The starting design is a 93-residue minibinder modelled against a DUF370 domain-containing protein from an unclassified Geomicrobium. Its first strand pairs with a target strand, while its helix and loops rest on the neighbouring, largely hydrophobic surface. All structures and binding outcomes here are in silico predictions, not measurements.

Target: MFLHLGGYAVIQSKDVVAILNYDEEDTSLHTDNFLAHVPKEDVVHISEEGTKSVVITDTKVFYSPISSVTLKRRAVQGHDSLHEEDDPV

Starting design: GTLRLYVNPKDENDEPIFWPSILFKDDGKIEPKFYDDSEFEPFSSIRFDEEKDSNGKYKITITDKNGRSASFYAREYFYNFLKEVVEDAEAKQ

The two are predicted to dock like this:
Amino acid sequence: MFLHLGGYAVIQSKDVVAILNYDEEDTSLHTDNFLAHVPKEDVVHISEEGTKSVVITDTKVFYSPISSVTLKRRAVQGHDSLHEEDDPV
Amino acid sequence: GTLRLYVNPKDENDEPIFWPSILFKDDGKIEPKFYDDSEFEPFSSIRFDEEKDSNGKYKITITDKNGRSASFYAREYFYNFLKEVVEDAEAKQ
Repeated sequence: MFLHLGGYAVIQSKDVVAILNYDEEDTSLHTDNFLAHVPKEDVVHISEEGTKSVVITDTKVFYSPISSVTLKRRAVQGHDSLHEEDDPV
Repeated sequence: GTLRLYVNPKDENDEPIFWPSILFKDDGKIEPKFYDDSEFEPFSSIRFDEEKDSNGKYKITITDKNGRSASFYAREYFYNFLKEVVEDAEAKQ
């Protein structure tokens, strides 16, 4: 199953190791230290606007403009899960 | 602020199992969740295997208070990151 990370970035959801929340205005020290240790050639910036999540695979680290909650939901339930309606209210 | 991490544990055939979340709160609590809903299970343990596998990855296992476990494999830089976050959180407890 494919997972869209924003822009032109599409990966297979099975290749994802982890998805980390990210807030450019309030990053944690641990997150900053982690990202500083990722080799530059492994980093992929998807959008110039802003980063809402960091997607970690075996080979790459993607800065995605899509929130971690949204990406996780897509990875588990697919793209069409956006029309989930449990209650008609 | 709060650090939220979703992990993708896999079985021995490299197939996804489920997507637990781990929430690191400002008070130092670590709360694994096995589904992305408003319910979460209290964290009971996270284990960092010290030996790499044949692919150069480290196994990390989380267990909630109900005994439900999930494992995933990480390369060294992500393994070190998660280990440091967990150790810092435990020091604040």

Binder Arg4, Tyr6 and Asn8 make backbone hydrogen bonds with target Asn21, Ile19 and Val17, respectively. On the binder's helix, Tyr77, Phe78 and Phe81 gather around target Phe34. Each mutant is built on and compared with the incumbent, the best design so far. Swaps always refer to binder residues.

The first mutant combines the loop swaps Trp19→Phe and Lys57→Arg. Trp19 packs against target Val16, Ile19, Lys72, Ala75 and Val76, and Lys57 forms a salt bridge with target Asp58. The mutant is a stronger predicted hit and becomes the incumbent. Both positions keep their partners, while binder Phe18 and Phe72 newly meet target Val76 and Val17, respectively. The smaller ring may let its neighbours settle closer, though neither swap is tested alone.

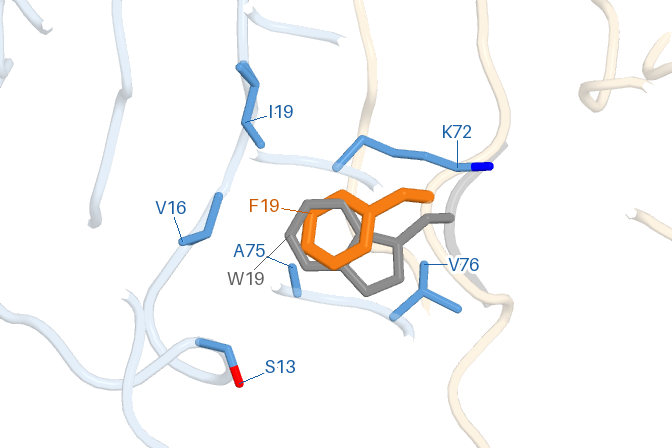
Trp19→Phe near target Val16, Ile19, Lys72, Ala75 and Val76, with the old side chain gray, the new one orange and target residues blue. Here and below, any dashes link polar atoms that lie close in one sampled model; the description keeps to bonds found in a majority of the models.

Tyr73→Thr and Glu84→Asp alter a strand residue that grazes target Val17 and a helix residue that grazes target His30 and Asn33. This mutant is expected to bind far more weakly than the incumbent. No reliable pose emerges. Such marginal contacts do not explain the drop, which might originate in the binder's own fold.

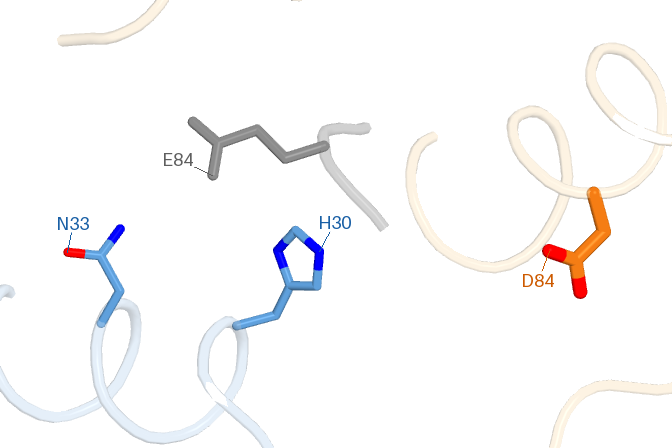
Glu84→Asp, overlaid on the earlier design's pose, beside target His30 and Asn33.

Tyr6→His, Arg75→Thr and Asp88→Ser come next. Tyr6 lies against target Ile19, Ser68, Val69 and Lys72; Arg75, in a loop, now pairs with target Asp42; and helical Asp88 hydrogen-bonds to target His30. Relative to the incumbent, the swaps make a far poorer predicted binder. His6 gains a hydrogen bond to target Ser68 but leaves Val69, and the two polar links at 75 and 88 vanish. The losses may be cumulative.

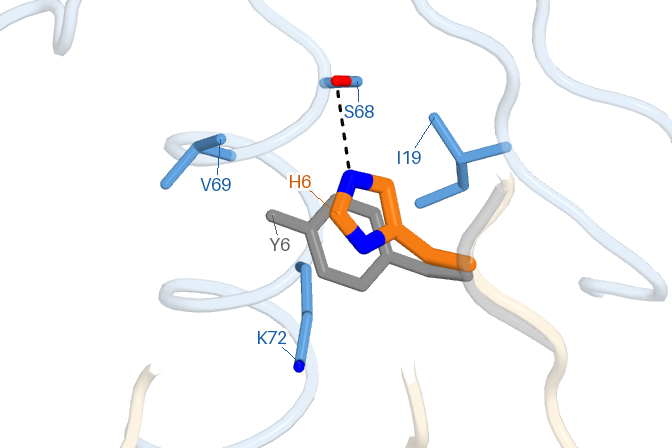
Tyr6→His with target Ile19, Ser68, Val69 and Lys72.

Gly1→Ser changes the N-terminus, which brushes target Asp26 and Ser28, and Val85→Leu changes a helix residue resting on target His30. Put simply, the pair is predicted to make the binder stick more tightly, and both are carried forward. Ser1 only skims target Asp26, and Leu85 stays on His30. Leucine's longer reach and greater helix propensity may help, but the contacts reveal little.

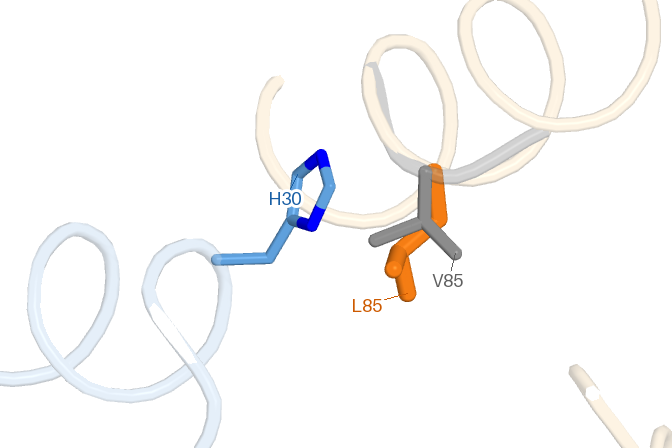
Val85→Leu beside target His30.

Tyr6→Trp, Phe81→Leu and Asp88→Asn are tried together. Tyr6 currently touches target Ile19, Ser68 and Lys72, Phe81 spans target Leu20, His30 and Phe34, and Asp88 bonds to His30. The binder's modelled hold on the target is far weaker. Trp6 adds a hydrogen bond to target Ser68, but Leu81 retains only Phe34 and Asn88 loses its bond. A helix loosened from target Leu20 and His30 is a plausible cause.

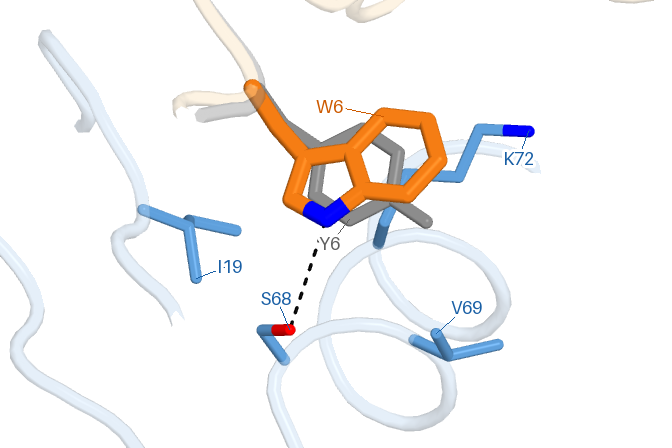
Tyr6→Trp with target Ile19, Ser68, Val69 and Lys72.

Phe18→Gly removes a loop ring that leans on target Val76, while Phe34→Leu and Ile62→Leu change loop and strand residues without steady target contact. Predicted binding is improved, and this mutant becomes the incumbent. Gly18 hardly meets the target, but binder Tyr35 now reaches target Val76 and binder Tyr6 regains target Val69. The loops may have room to repack, although no single swap can be credited.

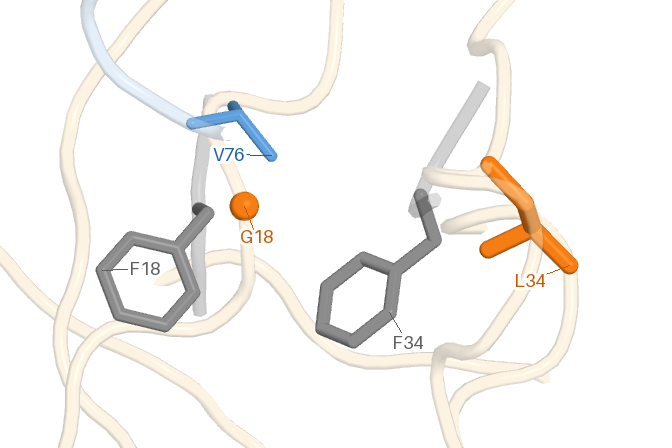
Phe18→Gly and Phe34→Leu, shown with target Val76.

Pro32→Ala, Tyr77→Gly and Glu90→Lys follow. Only Tyr77 engages the target steadily, covering its Phe34, Val38, Pro39 and Val61. The mutant is a comparable predicted hit, so the incumbent stays. Gly77 gives up nearly all that packing, while binder Phe81 gains target Thr31. The contacts do not explain this tolerance well, but the patch may contribute less than its size suggests.

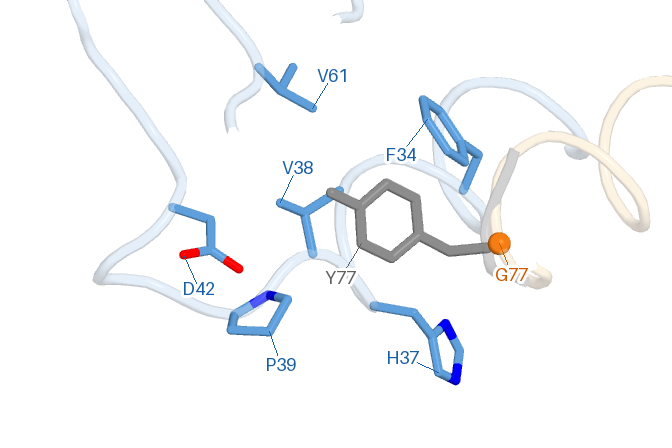
Tyr77→Gly with target Phe34, Val38, Pro39 and Val61.

Arg4→Gln is paired with Glu84→Asp. Arg4 bonds to and packs against target Asn21, and Glu84 grazes target His30. Binding is expected to be on par with the incumbent, which is retained. Gln4 loses the packing but keeps the backbone bonds, probably the more important feature. Asp84 remains peripheral, and its tolerance here casts suspicion on Tyr73→Thr for the earlier loss of pose.

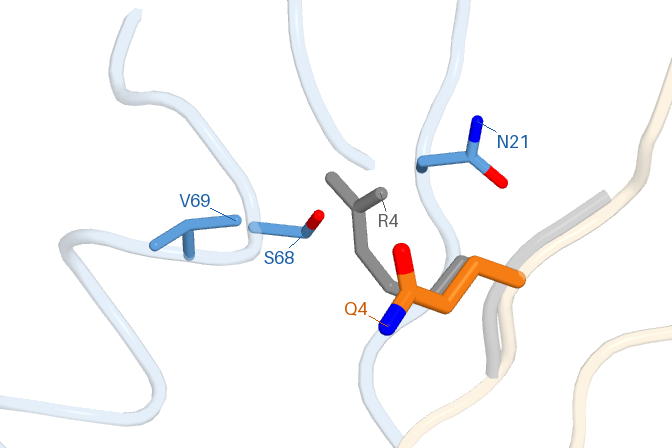
Arg4→Gln with target Asn21, Ser68 and Val69.

Phe81→Tyr and Asp88→Ser revisit the ring on target Leu20, His30 and Phe34 and the acid bonded to His30. The result is an equivalent predicted binder, and neither swap is kept. Tyr81 preserves the ring's packing and adds a hydrogen bond to target Thr31, while Ser88 touches His30 without bonding. The new bond may offset the lost one, or neither may matter much.

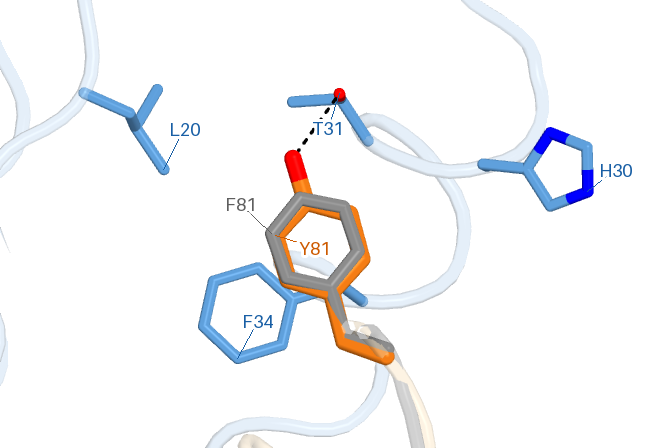
Phe81→Tyr with target Leu20, His30, Thr31 and Phe34.

Leu3→Ile, at a strand position touching target Leu20, is tested along with Arg4→Gln and Glu84→Asp, near target Asn21 and His30. The mutant is predicted to stick just as before, leaving the incumbent in place. Ile3 shifts to target Ser28, Gln4 keeps its main-chain pairing and Asp84 stays marginal. Because the other two swaps were neutral together, the Leu3 contact appears dispensable.

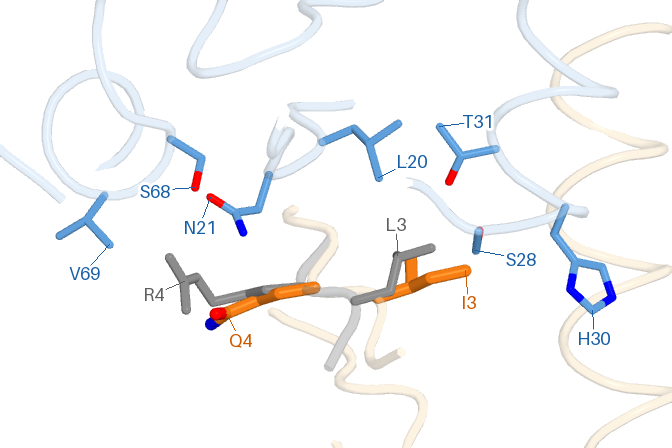
Leu3→Ile and Arg4→Gln near target Leu20, Asn21 and Ser28.

Thr2→Ile affects a residue that skims target Asn21, and Leu23→Glu a strand residue with no lasting target contact. The computed hold is essentially unchanged, and the incumbent stands. Ile2 bonds through its backbone to target Asn21, while the bond that binder Ser1 makes to target Asp26 in the incumbent disappears. These terminal contacts seem to carry little weight.

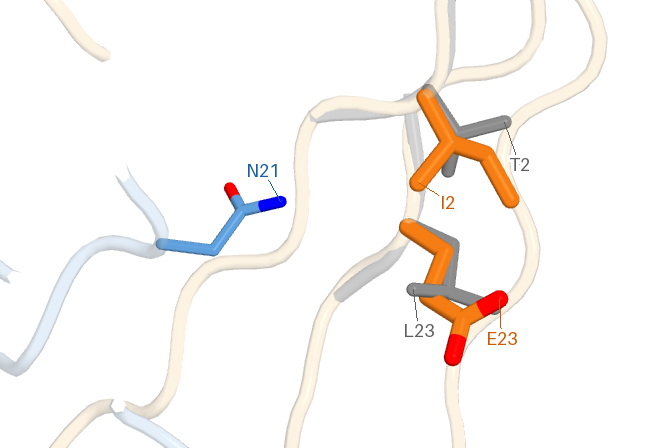
Thr2→Ile and Leu23→Glu, shown with target Asn21.

Phe78→Trp and Asp88→Arg both fall on the helix. Phe78 nestles among target Val17, Ala18, Phe34 and Ile56, and Asp88 bonds to target His30. Predicted binding is greatly reduced. Trp78 gains target Leu20 but loses Phe34, whereas Arg88 keeps both bond and packing with His30. The larger ring may fit this hydrophobic pocket badly, although the charge reversal could also contribute.

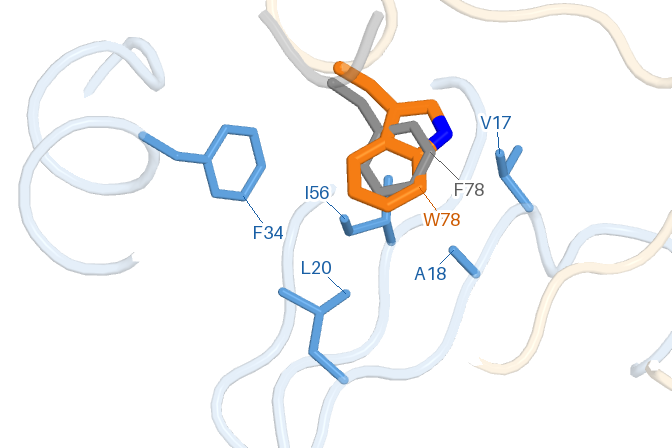
Phe78→Trp among target Val17, Ala18, Leu20, Phe34 and Ile56.

Phe19→Glu replaces the ring lying on target Val16, Ile19, Lys72, Ala75 and Val76, and Ala74→Ser changes a strand residue at the edge of target Val17. The mutant is a far weaker predicted hit. Glu19 forms a salt bridge with target Lys72 but otherwise packs only on Val76, and Ser74 remains marginal. A carboxylate is costly to desolvate, and one ion pair probably cannot replace the ring's hydrophobic coverage.

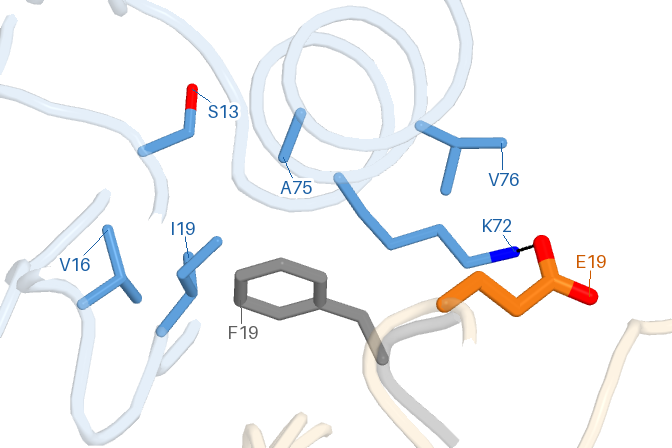
Phe19→Glu with target Val16, Ile19, Lys72, Ala75 and Val76.

Arg4→Met and Leu5→Val alter adjacent strand residues that contact target Asn21 and Leu20, respectively. Expected binding is on par with the incumbent, so neither is adopted. Met4 maintains the backbone bonds, and Val5 still meets target Leu20, though binder Leu3 no longer does. As with glutamine, position 4 seems to work mainly through its main chain.

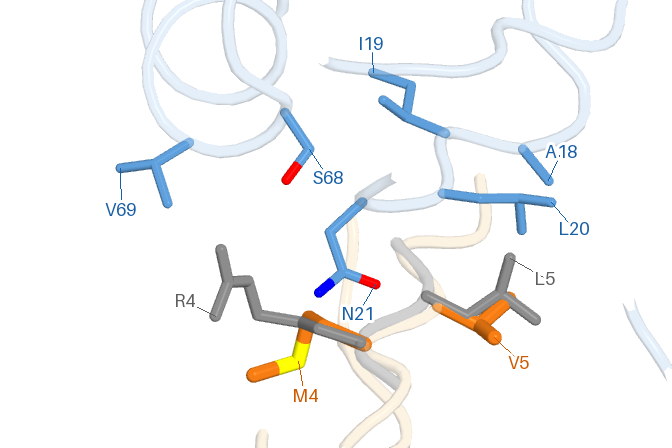
Arg4→Met and Leu5→Val near target Ala18, Ile19, Leu20 and Asn21.

Asn8→Glu is combined with Phe81→His. Asn8, in the loop after the first strand, hydrogen-bonds to the backbone of target Val16 and Val17, and Phe81 covers target Leu20, His30 and Phe34. The swaps make a far poorer predicted binder. Glu8 loses those bonds. His81 bonds to the backbone of target His30 but packs only on Phe34, and binder Asp88 also lets go of His30. Either the frayed pairing or the reduced packing could be responsible.

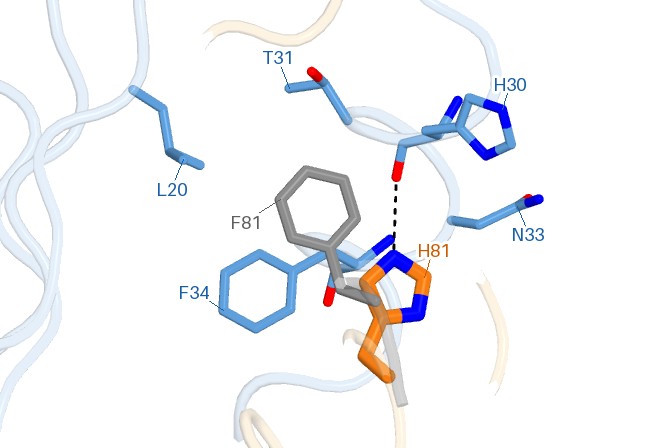
Phe81→His with target Leu20, His30, Thr31 and Phe34.

Tyr6→Arg and Tyr35→Glu replace the ring on target Ile19, Ser68, Val69 and Lys72 and the loop ring on target Val76. The mutant is predicted to stick about as tightly, and the incumbent remains. Arg6 preserves the backbone pairing, packs on target Val69 and Lys72 and bonds to Ser68, while Glu35 forms a salt bridge with Lys72. These polar contacts may compensate for lost packing, so position 6 apparently need not be aromatic.

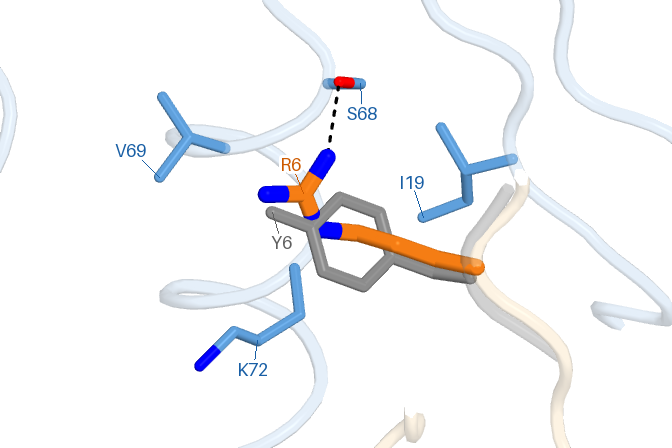
Tyr6→Arg with target Ile19, Ser68, Val69 and Lys72.

Tyr35→Trp and Glu84→Leu change the residues that touch target Val76 and graze target His30, respectively. The modelled hold is unchanged, and the incumbent is kept. Trp35 moves onto target Lys72, and Leu84 stays at the margin. Both positions probably lie on the rim, where varied side chains can be accommodated.

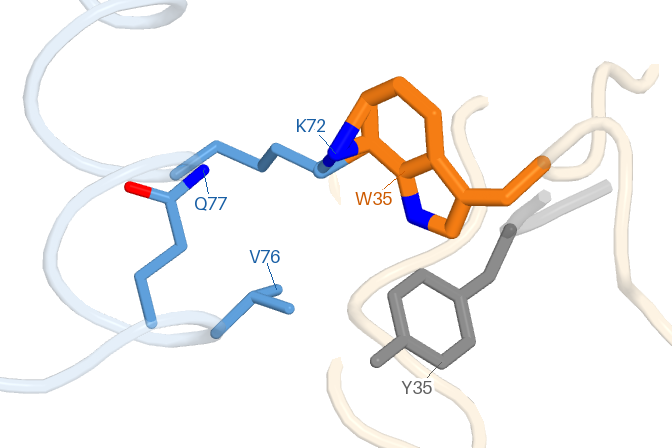
Tyr35→Trp near target Lys72, Val76 and Gln77.

The best design overall carries Gly1→Ser, Phe18→Gly, Trp19→Phe, Phe34→Leu, Lys57→Arg, Ile62→Leu and Val85→Leu. Its interface is confidently modelled, and it is predicted to bind far better than the starting design.

Final design: STLRLYVNPKDENDEPIGFPSILFKDDGKIEPKLYDDSEFEPFSSIRFDEEKDSNGRYKITLTDKNGRSASFYAREYFYNFLKELVEDAEAKQ

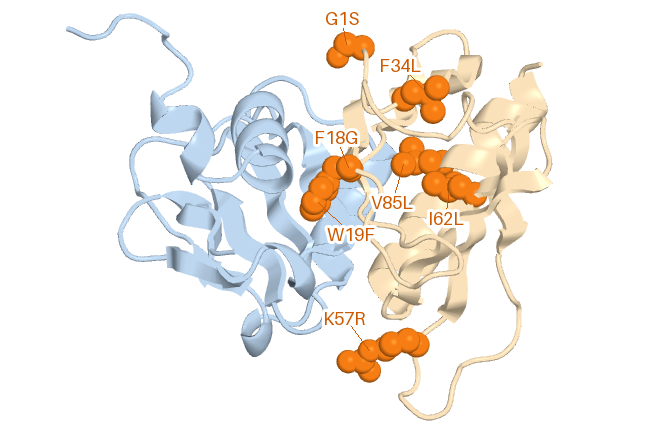
The final complex, with the target pale blue, the binder pale orange and side chains that differ from the start as orange spheres.

The predictions favor a binder that pairs its backbone with target Val17, Ile19 and Asn21, with Asn8 securing one end, and covers the flanking hydrophobic surfaces with well-sized rings. These are Phe19 over target Val16, Ile19 and the helix bearing Val76; Phe78 among target Val17, Ala18, Phe34 and Ile56; and Phe or Tyr at 81 across target Leu20, His30 and Phe34. Leu85 against target His30 and Arg57 opposite target Asp58 each accompany a predicted gain. Binder positions 2 to 5, 35, 77 and 84 appear permissive, and position 6 accepts Tyr or Arg.

Because the swaps come in groups, the warnings are inferences. The predictions disfavor an acid at binder position 8 or 19, Trp at 78, Leu or His at 81 and Thr at 73. His or Trp at 6, Thr at 75 and Asn or Arg at 88 also occur only in much weaker predicted binders. Above all, they argue against giving up ring packing at 19, 78 or 81, even in return for a new polar contact.